# Side-chain replacements in a minibinder against Immunity protein 22

The starting design was a 90-residue minibinder modelled against Immunity protein 22 from Paenibacillus (possibly a single domain of it). All structures and changes in binding described here were computed, not measured.

Target: MNCFEKNVVSVWYGHFASDDELFDYIEINYPEDENEDVFSGFLNDHEIDDFDEDFAEGVFLINGADDDIKDVSYVDSFLFPLLNDLGKIDGKYNSLFFIYDCNTSSLPEKNGDKMRFLATYPYFLNK

Starting design: MLKYLKRKLEKLDSVENDPEYLGIIMFMLRLRLGRIIKKYFPELAEEFERMDRIQSGYPGYGYPESVEDAYEIYRIIRDILLKAIAKLES

Structure prediction before any mutation:
């Protein structure tokens, strides 16, 4: 399912044993056969056809969300609603995944076994 | 790798007449492209570093302060992509 929507960011949360496991899960793999689709653990679990991997950022939380997301692209423009929603999570998490220009809020397969959809936010240039 | 590079070239060229969105695309891709250049195309590293210096002088997120700077960065990234594609196809 194509999720493209300009100027929004979709966010997932999850729990991984390490940053290596998170990044292995979200990394896009490119088959040598040009006719085969790209894949990742995230794409397979969420049945998203494709996302632009340059428009995706993973964060493994070490010091907590306030500290660890400060360098996330354009985060200042959606920081308050993001932190508010993160504070409502009932359970532990240590990983976030951001896909920019992607809106999955209305898609049926937004949740997966390893990461759960949090929300989609607008983001702004130069906020 | 080849598919990734071709997709980025197509994406850049599809929005060359929208310098604001072009700036977002160029900003977003620079981290992954930088890792790729360093690892697989070290001969292009100086050209990439020149682009990164132009981008680093801009204090905001995503869009360079001038349209001229945006198009200079665009031309550098496009040249890097074409050279990397040509190397993989040779």

Binder helix 1 faced an acidic loop, the target's D52, E53 and D54, forming salt bridges through R7, K8 and K11, while R32 from helix 2 paired with target D54. Helix 2 also laid I24, I25, F27 and M28 across a largely hydrophobic patch formed by target F55, Y74, Y100 and L125. Nearby, the binder's E20 and Y63 rested on target L125, and its Y21 hydrogen-bonded to target D101.

Each mutant was built from, and compared with, the incumbent, the best design at that point. Residues belong to the binder unless assigned to the target.

## K8Y

K8Y gave a worse predicted binder. On helix 1, K8 had formed salt bridges with target D52, E53 and D54. The mutant could not be placed on the target with confidence, but a neutral, bulky ring is presumably a poor substitute for a flexible cation among carboxylates.

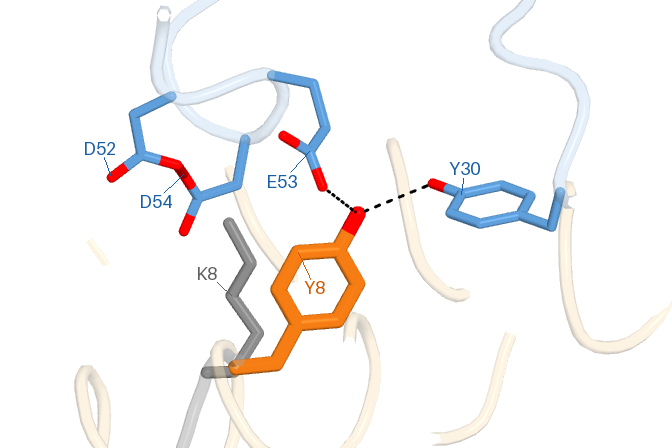
K8Y beside target D52, E53 and D54, with the old side chain gray, the new one orange and target residues blue. These views use one predicted model apiece and draw its polar contacts as dashes; the text goes by what most predictions agree on, which may be fewer bonds.

## L2I+K8R

Relative to the incumbent, L2I+K8R was predicted to bind worse. L2, on helix 1, had only grazed target E34, and the mutant had no reliable pose. Arginine retained the charge at position 8, so the acidic loop may also favor lysine's smaller head group, although L2I could have been responsible.

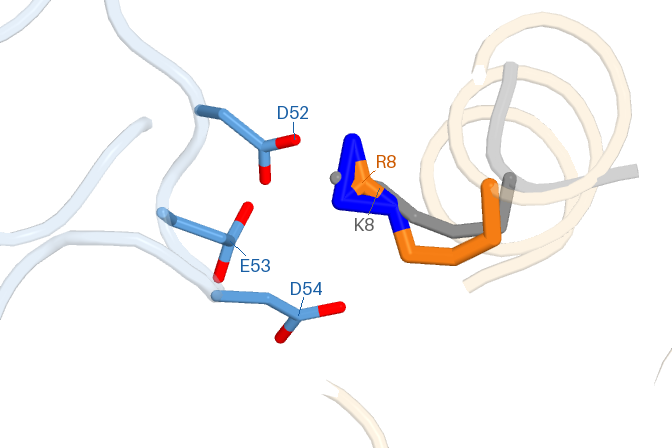
K8R beside target D52, E53 and D54.

## M28S+L29F

Upon M28S+L29F, the complex was predicted to form less readily. M28 had reached from helix 2 to target F55, S73, Y74 and Y100, whereas L29 barely met target D54. No dependable pose emerged. Serine is probably too short and polar to cover those rings, but the added bulk of F29 may have contributed.

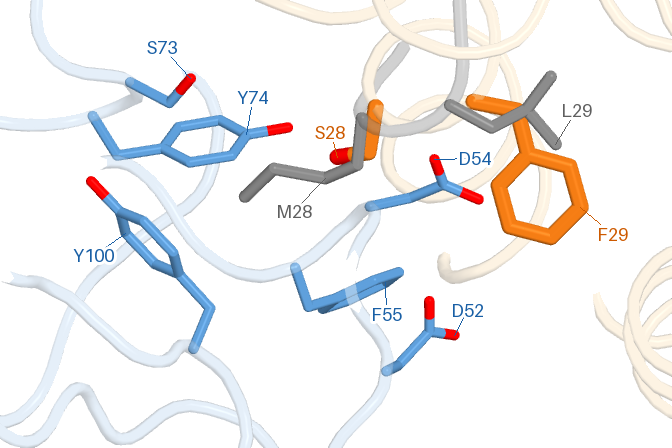
M28S+L29F, overlaid on the incumbent's pose, near target D54, F55, S73, Y74 and Y100.

## R32M

Engineered into the incumbent, R32M was predicted to loosen binding. R32 had lain against target E53 and D54 and formed a salt bridge with the latter. The mutant's placement was uncertain; methionine offers length without charge, which suggests that the ion pair mattered.

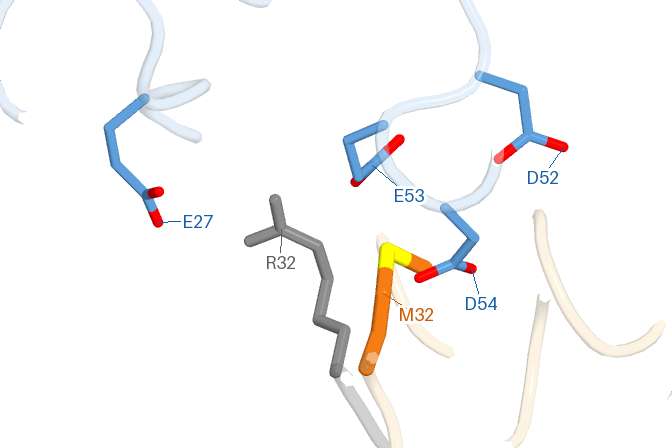
R32M, overlaid on the incumbent's pose, near target D52, E53 and D54.

## L29N

L29N gave a better predicted binder and became the incumbent. Leucine at this helix 2 position had brushed target D54, and asparagine brushed both D54 and F55 of the target. A small amide may suit the edge of an acidic loop, but such faint contacts did not explain the gain.

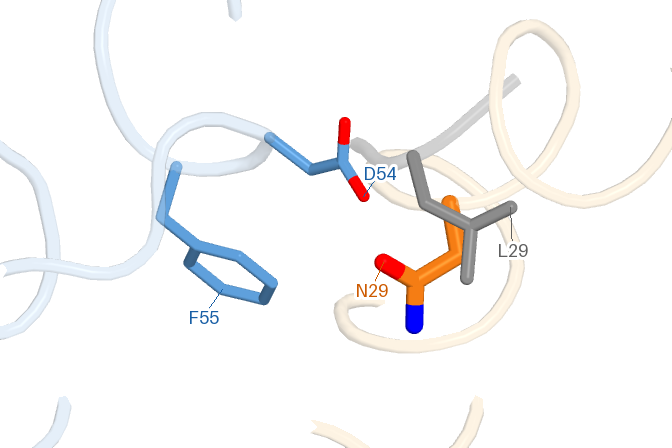
L29N beside target D54 and F55.

## E20K+Y61Q

Compared with the incumbent, E20K+Y61Q was expected to bind far worse. E20, on helix 2, had leaned on target L125, while the loop residue Y61 had no persistent contact. The mutant lacked a trustworthy pose. Charge reversal at the interface was the likelier cause, though this pair could not establish it.

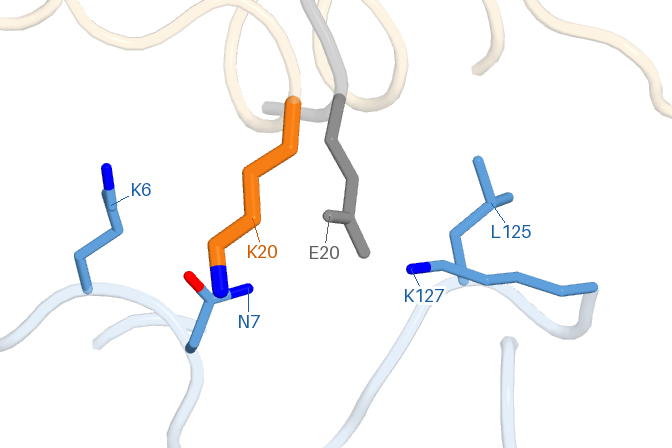
E20K, overlaid on the incumbent's pose, near target K6, L125 and K127.

## K3V+R7E

With K3V+R7E, the complex was predicted to form much less readily. In the incumbent's helix 1, K3 lay against target Y30 and hydrogen-bonded to the backbone of target E34 and E36. R7 formed a salt bridge with target D50 and hydrogen bonds to target Y30 and the F51 backbone. No convincing pose was obtained. Removing two cations and adding a carboxylate probably worked against this acidic surface, although the replacements were not separated.

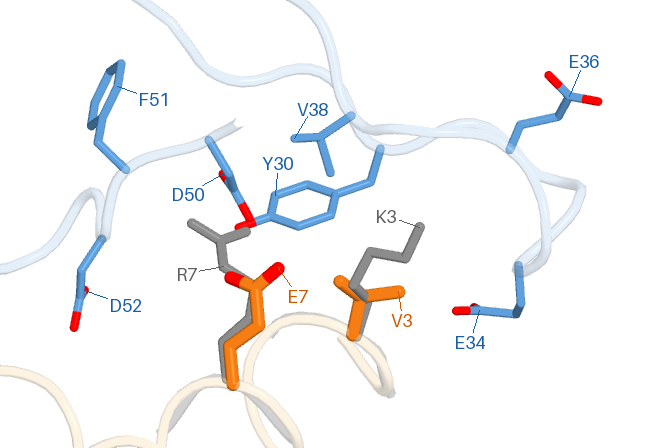
K3V+R7E, overlaid on the incumbent's pose, near target Y30, E34, E36 and D50.

## I24F+I25V

Introduced into the incumbent, I24F+I25V was predicted to tighten binding, and both replacements were kept. F24 met the same partners as I24, target F55, Y74, Y123 and L125, while V25 settled against target F55, which I25 had only skimmed in the incumbent. A larger ring beside a smaller neighbor may have fitted the aromatic patch more closely.

Elsewhere, E20 gained a hydrogen bond to target N126 and Y63 came to rest on target Y74. These gains accompanied the loss of the K3 and R7 contacts with target Y30 and the R7 salt bridge to target D50.

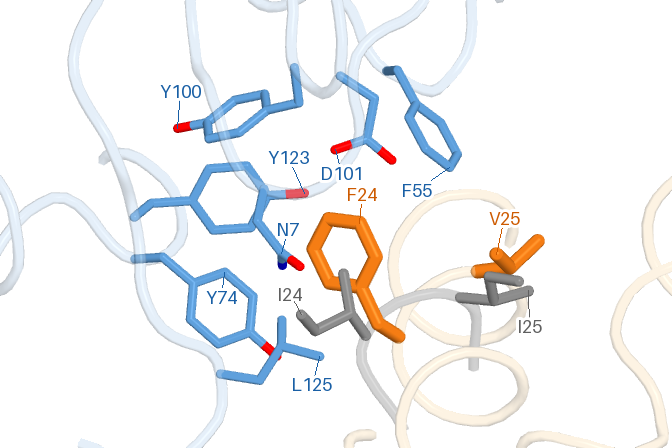
I24F+I25V among target F55, Y74, Y100, Y123 and L125.

## E20K

E20K alone gave a far worse predicted binder. E20 had touched target L125 and hydrogen-bonded to target N126, and the lysine mutant could not be positioned reliably. This replacement was therefore sufficient for a large penalty, perhaps because it brought positive charge near the target's K6 and K127.

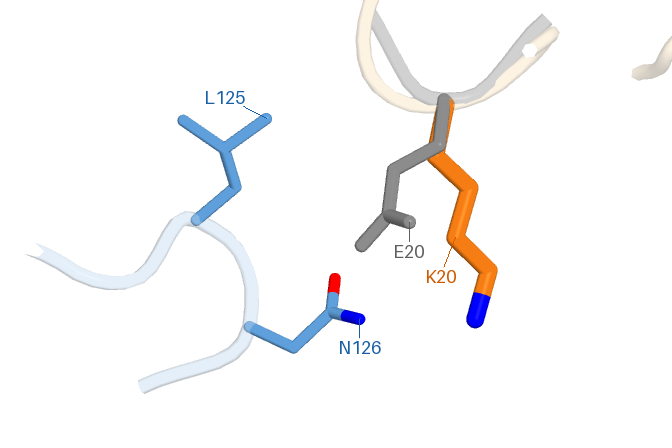
E20K beside target L125 and N126.

## E20K+Y61Q in the F24/V25 background

Relative to the incumbent, E20K+Y61Q was predicted to bind worse. K20 kept the contact with target L125 but lost the hydrogen bond to target N126. Q61 lightly touched target Y74, which Y61 had not, and K11 gained a salt bridge to target D52. The penalty was smaller than for E20K alone, suggesting partial compensation by Y61Q.

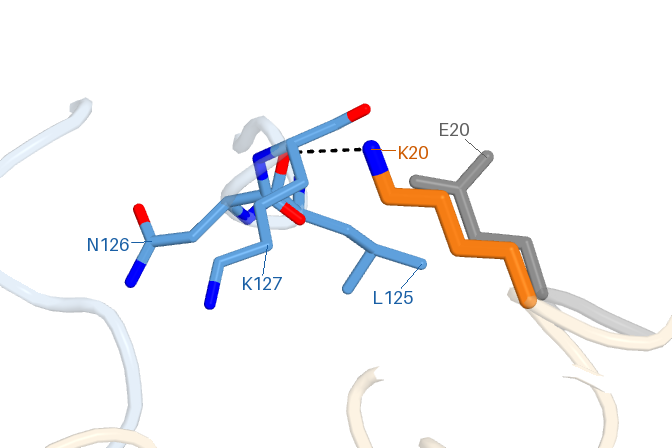
E20K beside target L125, N126 and K127.

## M28P

Upon M28P, the complex was predicted to form far less readily. M28 had been seated on target F55 and Y100, and the mutant yielded no credible pose. Proline, like serine, lacks methionine's reach, and it probably also disturbed helix 2 by removing a backbone hydrogen-bond donor.

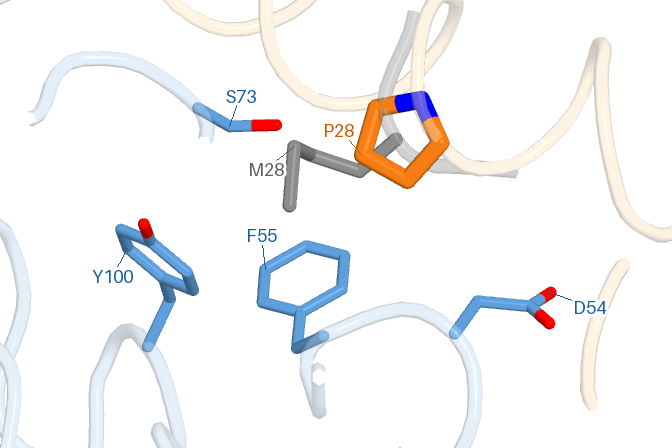
M28P, overlaid on the incumbent's pose, near target F55, S73 and Y100.

## K11Q+Y61Q+L82I

Built into the incumbent, K11Q+Y61Q+L82I was predicted to tighten binding, and all three were carried forward. K11, which by then only grazed target F4, gave way to a glutamine that hydrogen-bonded to target D52. Q61 again brushed target Y74, and R32 gained contact with target Y30. Position 82, on helix 4, made no steady contact before or after. A neutral donor apparently sufficed at this edge of the acidic loop, though the gain could not be assigned to one replacement.

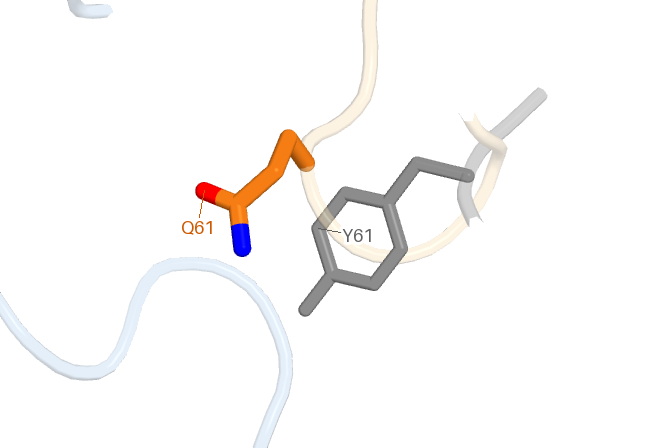
Y61Q, with the earlier binder overlaid on the new pose and no target residue close enough to be drawn.

## E20K+I73L

E20K+I73L gave a far worse predicted binder. K20 still lay against target L125, and position 73, on helix 4, had no lasting target contact with either side chain. M28 lost its contact with target S73. These small changes did not account for the size of the penalty, which was nevertheless consistent with the earlier E20K mutants.

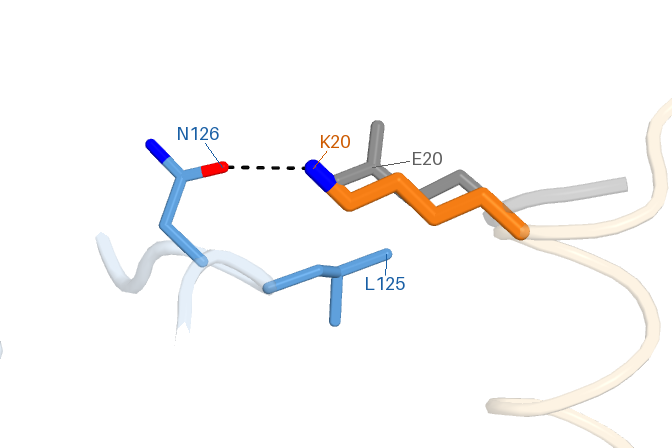
E20K beside target L125 and N126.

## R32H+Y63S

Against the incumbent, R32H+Y63S was computed to bind far worse. H32 kept the hydrogen bond to target Y30 and the contacts with target E53 and D54, but lost the salt bridge to the latter and no longer packed against that tyrosine. In the loop, Y63 had rested on target K127, whereas S63 hydrogen-bonded to target Y74. V25 also left target F55.

New contacts, from M1 to target Y30 and from K8 and the L33 backbone to target D54, did not compensate. As with R32M, losing the charge was a plausible cause, since histidine is mostly neutral, but Y63S may have shared responsibility.

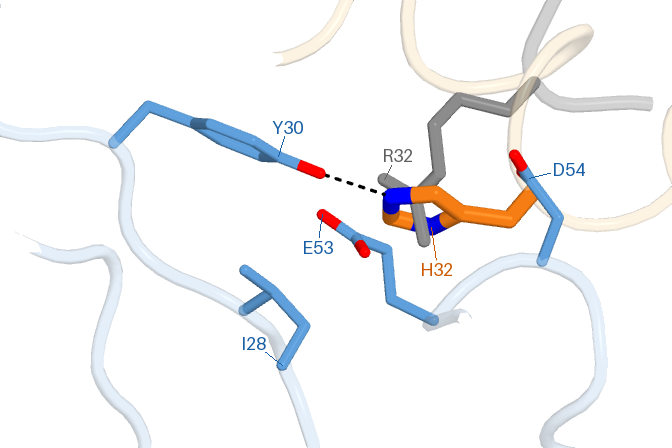
R32H beside target Y30, E53 and D54.

## E20Q+P64R

Upon E20Q+P64R, the complex was predicted to form more readily, and this mutant became the incumbent. Q20 preserved the contact with target L125, and R64 reached target N126, where P64 had made no steady contact. The loop also gained backbone-to-backbone hydrogen bonds, from P59 to target Y74 and from G60 to target V75 and D76, while R32 ceased to pack on target Y30.

Removing proline may have freed the loop to settle against the target, although neither replacement was tested alone. Position 20 apparently did not require a negative charge.

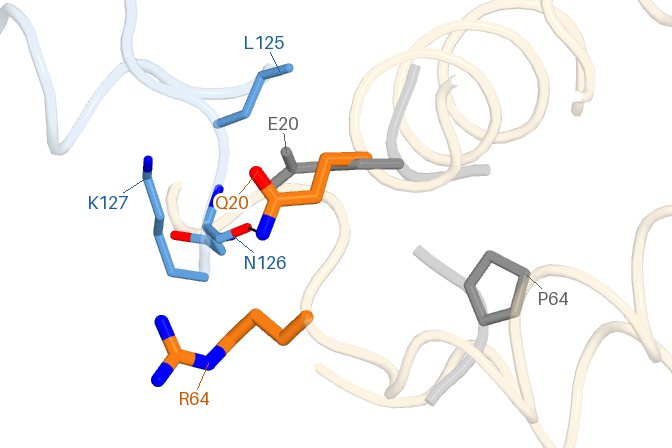
E20Q+P64R beside target L125, N126 and K127.

## R30L

Engineered into the incumbent, R30L was predicted to loosen binding greatly. R30, on helix 2, had no steady target contact, and the mutant's pose was uncertain, so the contacts offered no explanation. The arginine may have supported the binder's own fold or its general attraction to an acidic target.

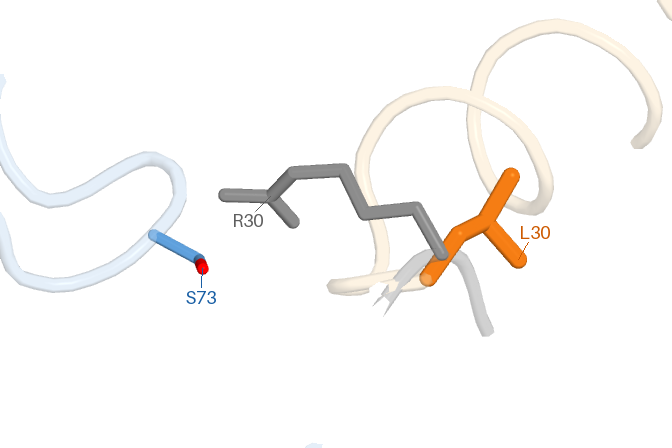
R30L, overlaid on the incumbent's pose, near target S73.

## Final design and the preferences of the target

The best design carried K11Q+E20Q+I24F+I25V+L29N+Y61Q+P64R+L82I. It was predicted to bind far better than the starting design, and its interface was modelled with confidence.

Final design: MLKYLKRKLEQLDSVENDPQYLGFVMFMNRLRLGRIIKKYFPELAEEFERMDRIQSGYPGQGYRESVEDAYEIYRIIRDILIKAIAKLES

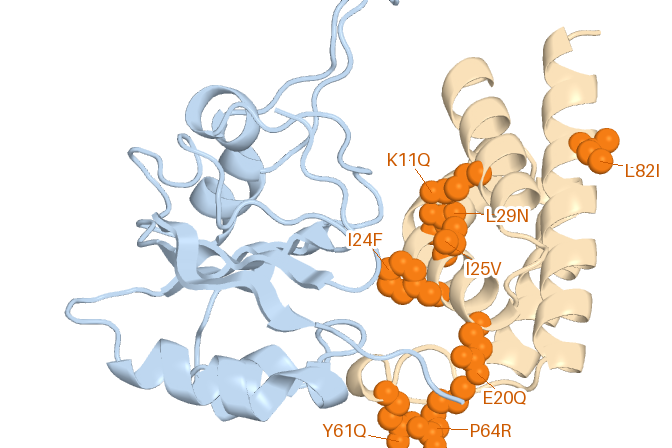
The final complex, with the target pale blue, the binder pale orange and side chains that differ from the start shown as orange spheres.

The predictions favored cations facing the target's acidic D52–D54 loop: arginine at binder position 7, lysine at 8 and arginine at 32. K3 and Y4 supplied flanking hydrogen bonds, and neutral amides suited peripheral positions 11 and 29.

Over the patch formed by target F55, Y74, Y100, Y123 and L125, they favored large hydrophobic side chains, with F24 and M28 supported by F27 and the smaller V25. At the rim, D18 and Y21 engaged target K6 and D101, position 20 accepted glutamate or glutamine, and the loop from Y58 to R64 bonded to target Y74–D76 and N126, largely through its backbone.

The predictions argued against lysine at position 20, proline at 28, tyrosine at 8, and leucine in place of R30 despite that arginine's lack of contacts. Removing the charge at 32 was also disfavored, as were, on the evidence of paired replacements only, serine at 28 and glutamate at 7.